The starting design was a 72-residue helical minibinder that lay against a winged helix-turn-helix transcriptional regulator from Clostridium, making most of its contacts through its third helix and C-terminus.

Target sequence: MNQQLTNYAEEFVDIFRSLHKSFKSHIIKEACNYGFTVPQVLLMHELYHNPGITLNELSKKLSLSKSTVSGIIDRLEKNEYIVKEIPEENRRIVKISLSEKALKHQKWINNIKTQHLSELFNKLGLEETEKIIDAFRKLNDVVTTYNENN

Starting design: SMSFSEKANRVLRMAYGLAKNNDDDRAREVLSEAESVYEEISESDDEDKPELAELAQEAIDYAKSFLRLSNL

Backbone model:
């Protein structure tokens, strides 16, 4: 393998790790500014995509213990971020959904990576950003071709 | 040596500290330590085993949540 390409691959891995850390740091900071813990953000994100999910299903999807999930649900319910529903056909089931109050916050959570990237791209400017996007498109085409042939 | 209560509370404090130190390597370290403490407590005959195991489980879940944050 070309040694120069190997050196670039090592550099790319380091850059990717740095960007990933920046995204997670931004998410943590924004959650904290809105008064949410990280487990709360994860749970709200899952409820956004799976309204009416049960506690057992939610615990399984998040790979968190039922006691942790139940505690998060209780705290979110007290702050009116959660709506619980009991279906007529099976009153032993409690279905959990986000309230309208919570949905305002969940929209920014779903866009948080894009908002962070937009801020970074604004610092670079349009011309440099277009070069980066073009390079990533080329890499993505190579990745797609590789996965189809392997 | 540290009691099970001291170990459980230590890993819980480490897990809560992840909010101040955003690092996947650190979160994996905290997760591994919390899992080890949970296992030690589970294998013990400590009178407070259920409560202490729950503290260690909370640390595990908190660390897992930081690692899963990239899935947003």
């Amino acid at each position: 393998m070309n040694q120069q390409l190997t050196n670039y691959a090592e550099e790319f891995v380091d850059i990717f790790r740095s960007l990933h850390k920046s995204f997670k740091s931004h998410i943590i900071k924004e959650a904290c500014n809105y008064g949410f813990t990280v487990p709360q953000v994860l749970l709200m994100h899952e409820l956004y995509h799976n309204p009416g999910i049960t506690l057992n299903e939610l615990s399984k999807k998040l790979s968190l213990s039922k006691s942790t999930v139940s505690g998060i649900i209780d705290r979110l319910e007290k702050n009116e971020y959660i709506v619980k529903e009991i279906p007529e056909e099976n009153r032993r089931i409690v279905k959990i959904s986000l309230s309208e109050k919570a949905l305002k916050h969940q929209k920014w959570i779903n866009n948080i990576k894009t908002q962070h990237l937009s801020e970074l791209f604004n610092k670079l400017g349009l011309e440099e950003t277009e070069k980066i996007i073009d390079a990533f498109r080329k890499l993505n085409d190579v990745v797609t071709t590789y996965n189809e042939n392997n | 040596s540290m009691s099970f209560s001291e170990k459980a509370n230590r890993v819980l404090r480490m897990a809560y500290g992840l909010a101040k130190n955003n690092d996947d390597d650190r979160a994996r370290e905290v997760l591994s330590e919390a899992e080890s403490v949970y296992e030690e407590i589970s294998e013990s005959d400590d009178e407070d085993k259920p409560e202490l195991a729950e503290l260690a489980q909370e640390a595990i879940d908190y660390a897992k949540s930081f690692l899963r944050l990239s899935n947003l």

The binder's Phe66, Leu69 and Leu72 covered a largely nonpolar target surface formed by Ile27, Ile28, Val38 and Leu42. To one side, binder Asp61 hydrogen-bonded to target Ser65 and Thr68; to the other, binder Asp24 formed a salt bridge with target Lys24. All structures and changes in binding described here came from computation, not experiment. Mutations always refer to the binder.

Round 1 introduced L67K, and predicted binding was reduced. The original leucine, in the third helix, had only grazed target Lys24, and with lysine there the model found no reliable pose. A positive charge near Lys24 may have been unfavorable, or the leucine may have supported the binder's own fold. The starting design was kept.

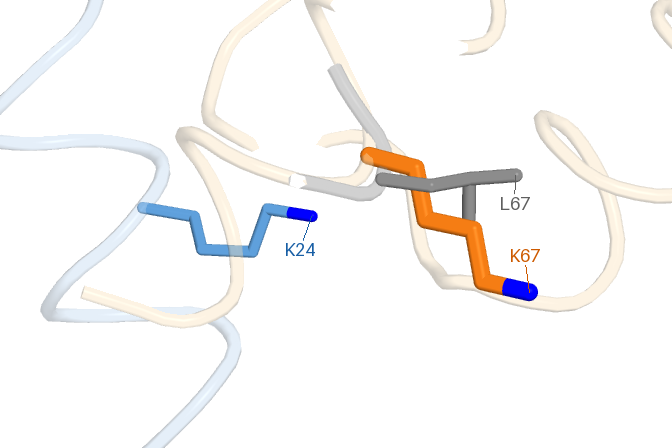
L67K laid onto the earlier design's pose beside target Lys24, with the old side chain gray, the new one orange and target residues blue. Dashes in these pictures mark polar contacts in a single prediction; a bond that most other predictions lack is treated as absent in the text.

Round 2 paired L69I/L72I, giving a better predicted binder. Leu69 had rested on target Lys24, Ile28 and Val38; isoleucine exchanged Ile28 for Ile27, Val41 and Leu42. At the terminus, Ile72 lost target Leu42 but kept Ile27, His45 and a backbone hydrogen bond to Lys113. The branched shape at 69 probably suited this nonpolar surface, although the mutations were not separated. Both were carried forward.

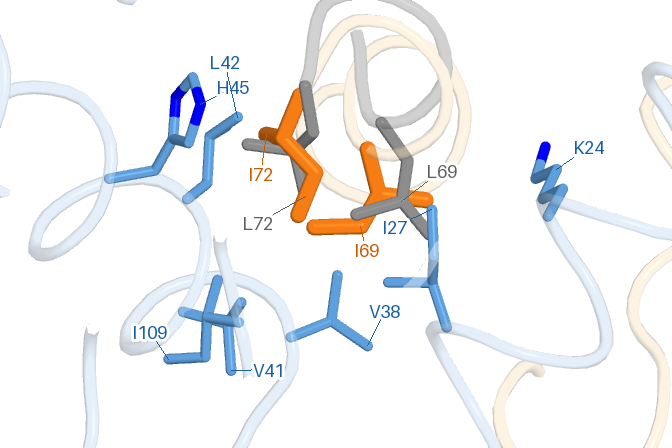
L69I/L72I among target Lys24, Ile27, Val38, Val41, Leu42 and His45.

With D24I/D61W/I69L in round 3, the binder was far less likely to bind, by the model. No dependable pose emerged. The mutations removed the charge that paired with target Lys24, replaced the side chain bonded to target Ser65 and Thr68 with a bulky ring, and restored leucine at 69. Any of these could have contributed, and none was kept.

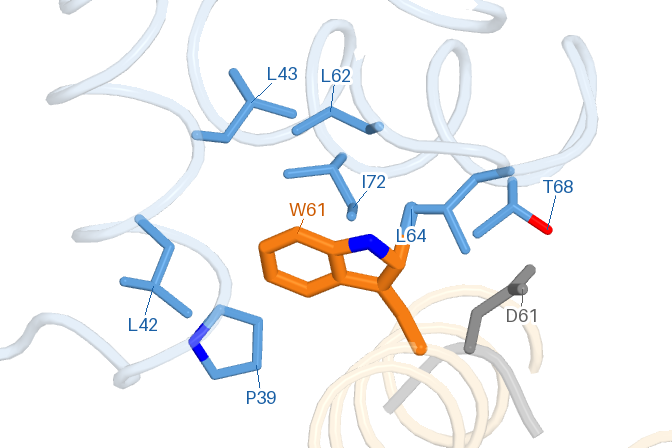
D61W with target Pro39, Leu42, Leu62, Leu64 and Thr68.

Round 4 tested D61N, which was predicted to bind much more weakly. Aspartate had hydrogen-bonded to the backbone of target Ser65 and to the side chains of Ser65 and Thr68, whereas the asparagine variant could not be placed with confidence. Since the two residues are nearly the same size, the site appeared to favor a carboxylate, which accepts hydrogen bonds strongly through both oxygens. Asp61 stayed.

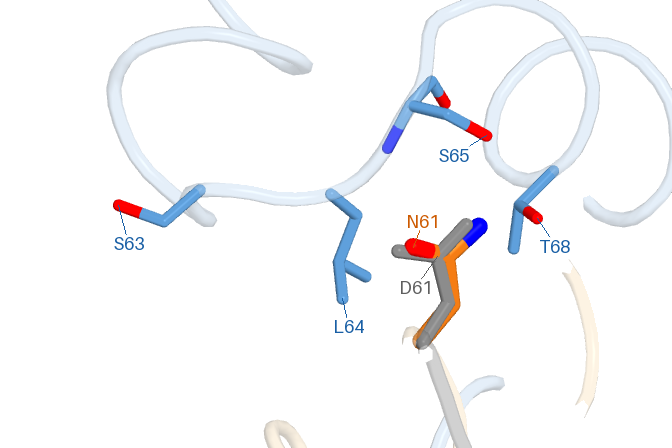
D61N laid onto the earlier design's pose beside target Ser63, Leu64, Ser65 and Thr68.

In round 5, D23N/I69T/I72A greatly reduced predicted binding. Binder Asp23, in a loop, had been only marginally in contact with target Lys21, but the two isoleucines had covered the nonpolar surface from Val38 to Ile27 and His45. Threonine and alanine offer much less hydrocarbon, a plausible though untested reason why no convincing pose remained. The variant was discarded.

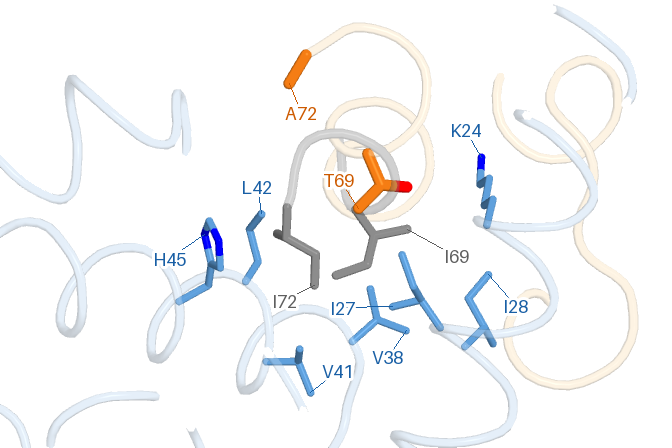
I69T/I72A laid onto the earlier design's pose among target Ile27, Val38, Val41, Leu42 and His45.

The mutation in round 6 was S65N, and it made a much poorer predicted binder. The binder's serine had sat against target Pro39, and its replacement left the pose uncertain. Asparagine may have been too large and polar for that close approach to a proline ring. Serine was retained.

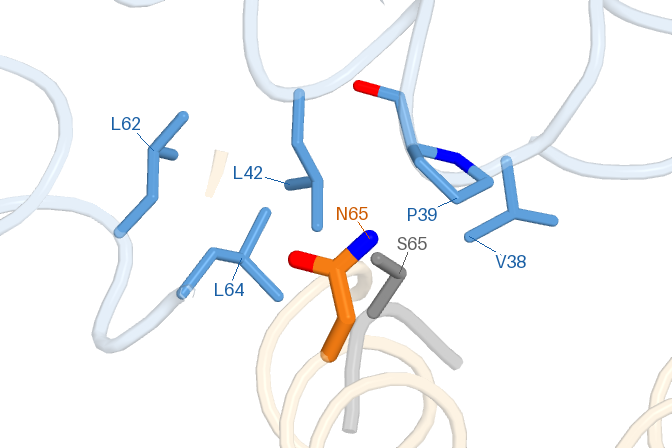
S65N with target Val38, Pro39, Leu42, Leu62 and Leu64.

Round 7 brought D61L, and the variant was predicted to bind more weakly than the best design so far. Leucine lay against target Pro39, Leu64, Thr68 and Ile72, but the hydrogen bonds to Ser65 and Thr68 were gone, and binder Gln57 no longer touched target Ser65. The added nonpolar contact may explain why leucine fared less poorly than asparagine, yet it apparently could not replace the carboxylate. It was not adopted.

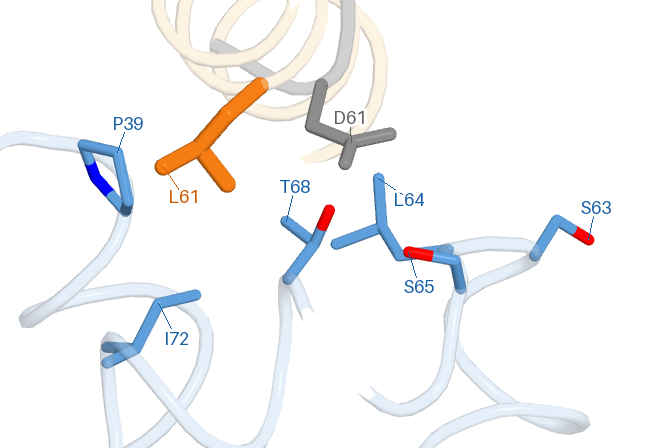
D61L beside target Pro39, Leu64, Ser65, Thr68 and Ile72.

For E58S/D61Y/I72Y, in round 8, the model gave a much lower likelihood of binding. Binder Glu58 had merely brushed target Thr68, while Asp61 had bonded to it and Ile72 had rested on target Ile27 and His45. The variant had no trustworthy pose. Losing Asp61 could have sufficed, so the result said little about the other two mutations, and all were dropped.

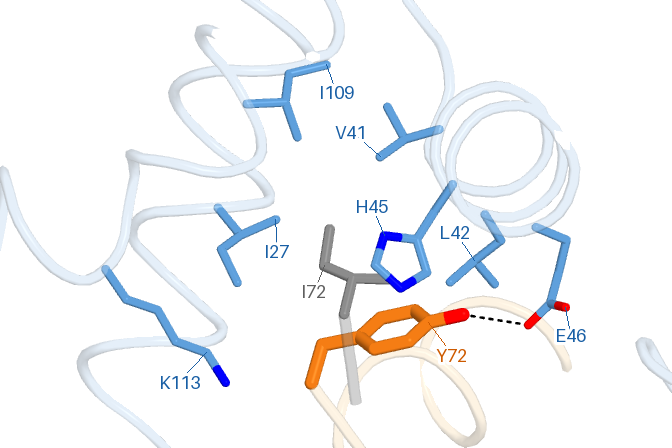
I72Y with target Ile27, Val41, Leu42, His45, Ile109 and Lys113.

Round 9 combined N22T/I69A/S70I, and predicted binding fell sharply. Binder Asn22 had hydrogen-bonded to target Ser25, Ser70 had bonded to target His20 and Lys113, and Ile69 had spanned the nonpolar surface. The model could not settle on a pose. Alanine may have left a gap and isoleucine may have crowded position 70, but the effects were inseparable. The design from round 2 stood.

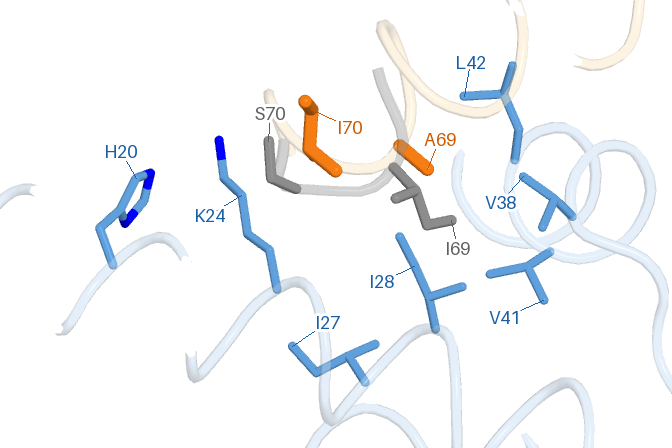
I69A/S70I near target His20, Lys24, Ile27, Val38, Val41 and Leu42.

In round 10, N71D improved predicted binding. Asparagine, at the end of the third helix, had been in faint contact with target Lys113, and aspartate made no persistent target contact, so the contacts did not explain the gain. A longer-range attraction to target Lys24 and Lys113 was one possibility. Asp71 joined the best design so far.

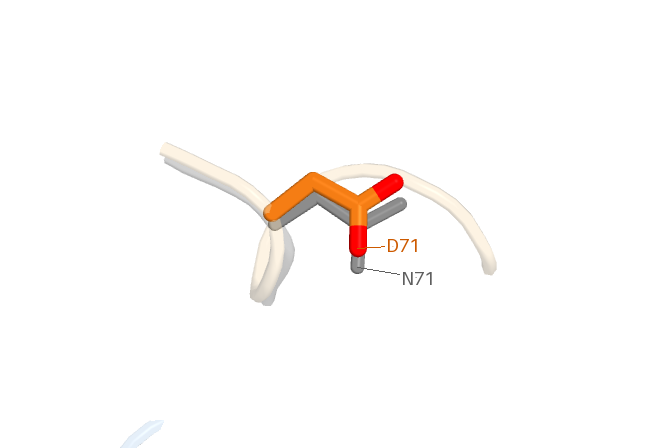
N71D, with no target residue close enough to be drawn.

Round 11 applied D24H/Y62F/R68L, a combination expected to reduce affinity greatly. It removed the aspartate paired with target Lys24, the hydroxyl of the tyrosine lying on target Pro39, and the arginine that hydrogen-bonded to the backbone of target Lys61 and Leu62. No reliable pose survived. Leucine has no side-chain donor for those backbone carbonyls, but its share of the loss was unknown, and the set was rejected.

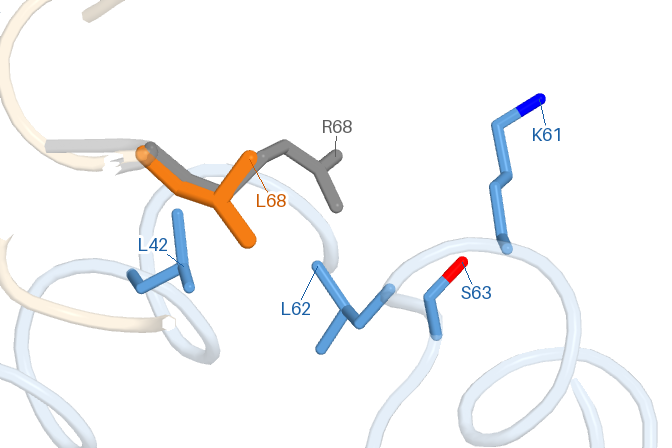
R68L beside target Leu42, Lys61, Leu62 and Ser63.

With S70G in round 12, the binder was predicted to bind much more tightly. Serine had hydrogen-bonded to target His20 through its side chain and to Lys113 through its backbone. Glycine reached both through its backbone, and binder Asp71 gained a hydrogen bond to His20. Removing the side chain probably let the end of the helix approach more closely or adopt a more suitable conformation. Gly70 was carried forward.

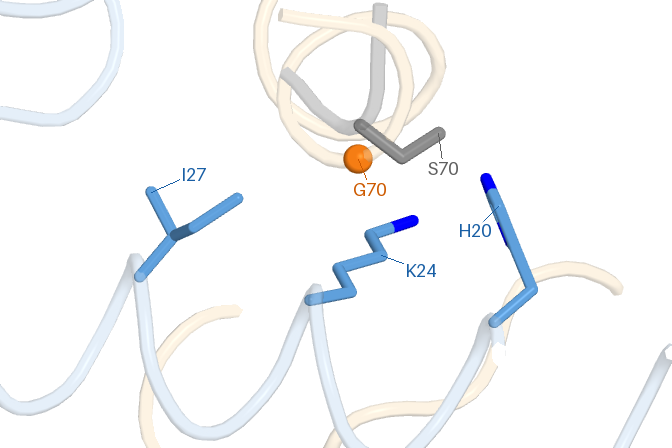
S70G near target His20, Lys24 and Ile27.

Round 13 substituted I69M and yielded a poorer predicted binder. Methionine kept target Lys24, Val38 and Val41 but lost Ile27, Ile28 and Leu42, and the bonds from binder Gly70 and Asp71 to target His20 disappeared. The flexible, unbranched chain seemed to fill this broad site less well than isoleucine, which remained in place.

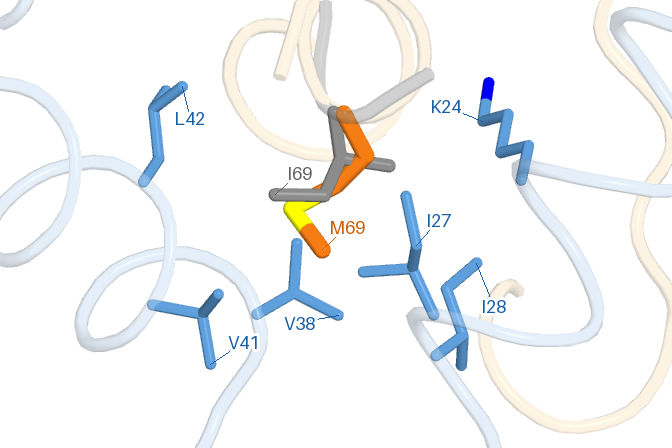
I69M among target Lys24, Ile27, Ile28, Val38, Val41 and Leu42.

In round 14, I72F reduced predicted binding by a wide margin. Phenylalanine preserved the isoleucine's contacts and added target Val41 and Ile109, while binder Asp71 lost its bond to target His20. The ring may have displaced the neighboring backbone, although the contacts alone hardly accounted for so large a drop. Touching more of the target was no guarantee of a better prediction, and Ile72 was kept.

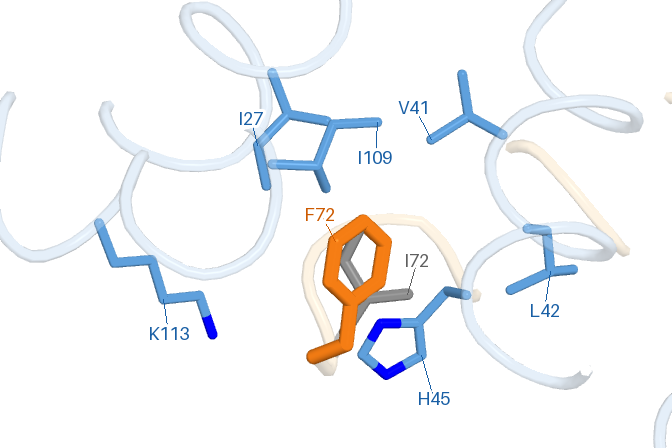
I72F among target Ile27, Val41, Leu42, His45, Ile109 and Lys113.

Round 15 introduced A19P/Y62W/S65A, which was expected to enhance affinity. Tyr62 had lain on target Val38 and Pro39, and tryptophan now covered Thr37 and Pro39. Ala65 kept the serine's contact with Pro39. Pro19, in the first helix, only skimmed target Ile28 and Val38, much as alanine had skimmed Ile28. A broad ring and a small, helix-favoring nonpolar residue plausibly suited the surface around Pro39, but no single mutation could be credited. All three were adopted.

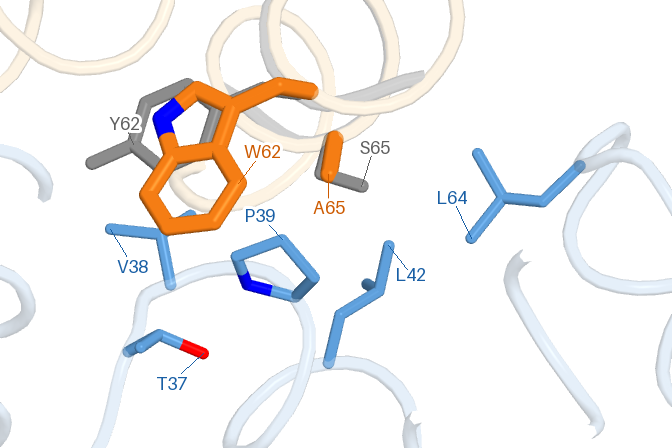
Y62W/S65A around target Thr37, Val38, Pro39, Leu42 and Leu64.

P19Q/I72V followed in round 16, and the variant was much less likely to bind, by the model. Gln19 gained contact with target Cys32 and hydrogen bonds to the backbone of Phe36 and Val38. However, the shorter Val72 no longer reached target Ile27, and binder Asn22 lost contacts with target Lys21 and Lys24. These losses may have outweighed the new bonds, with either mutation potentially responsible. Neither was retained.

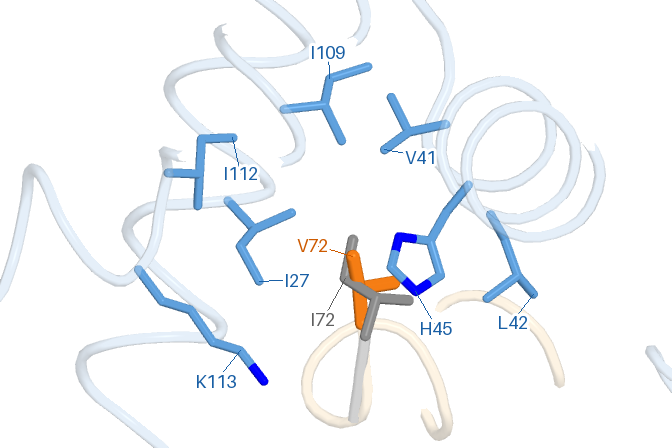
I72V with target Ile27, Val41, Leu42, His45 and Lys113.

Round 17 tested N22Q/D61I/D71T, and predicted binding was greatly reduced. The pose shifted. Gln22 gave up the asparagine's hydrogen bonds to target Lys21 and Ser25, and Ile61 touched target Pro39 and Thr68 without the aspartate's bonds. Thr71 kept the bond to target His20 and added further contacts, but binder Ile69 drew away from target Lys24 and Ile27. The loss of polar anchors at both ends of the interface was a likely cause, and the variant was set aside.

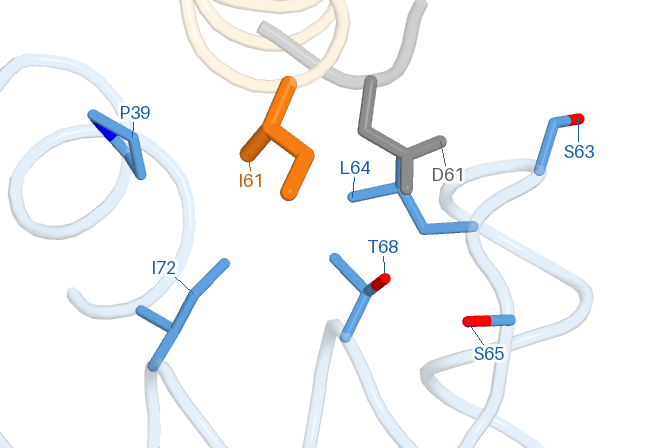
D61I beside target Pro39, Leu64, Ser65, Thr68 and Ile72.

In round 18, P19I/K64Y was predicted to bind more weakly. Ile19 stayed at the fringe of target Ile28, Cys32 and Val38, and Tyr64 rested on target Ser63, which lysine had only grazed. These small contact changes did not explain the decline, and neither mutation was kept.

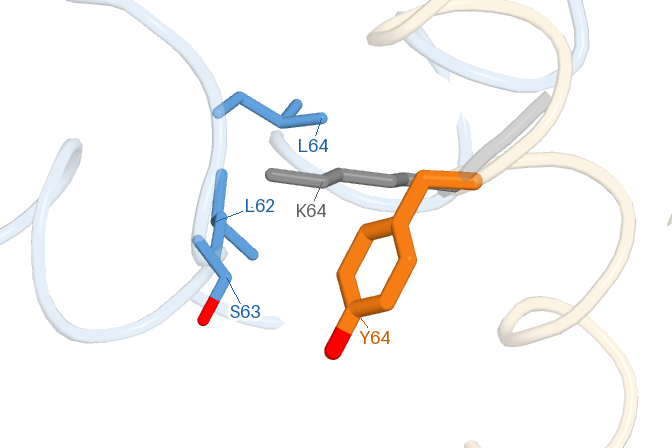
K64Y beside target Leu62, Ser63 and Leu64.

The best design overall was that of round 15, carrying A19P/Y62W/S65A/L69I/S70G/N71D/L72I. It was a far better predicted binder than the starting design, and its interface was modelled with confidence.

Final design: SMSFSEKANRVLRMAYGLPKNNDDDRAREVLSEAESVYEEISESDDEDKPELAELAQEAIDWAKAFLRIGDI

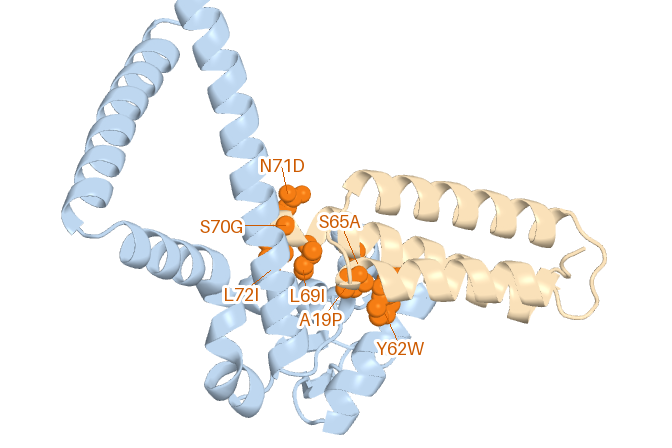
The final complex, with the target pale blue, the binder pale orange and the side chains that differ from the start as orange spheres.

The predictions favored a binder that covered this target's nonpolar surface with well-fitted aliphatic side chains: isoleucine at 69 over target Ile27, Val38, Val41 and Leu42, and isoleucine at 72 against target Ile27 and His45. Between them, they favored glycine at 70, whose backbone bonded to target His20 and Lys113, followed by aspartate at 71. Aspartate at 61, bonded to target Ser65 and Thr68, was the best-supported polar requirement. Around target Pro39, the preferred combination was a small residue at 65 and tryptophan at 62. Binder Asn22, Asp24, Phe66 and Arg68 completed the interface, although none was tested alone.

The predictions argued against replacing Asp61, even with asparagine, and against asparagine at 65, lysine at 67, methionine at 69 and phenylalanine at 72. Smaller residues at 69 and 72 also fared poorly, though only in combination with other mutations. Throughout, the model favored close fit and preserved hydrogen bonds over added bulk.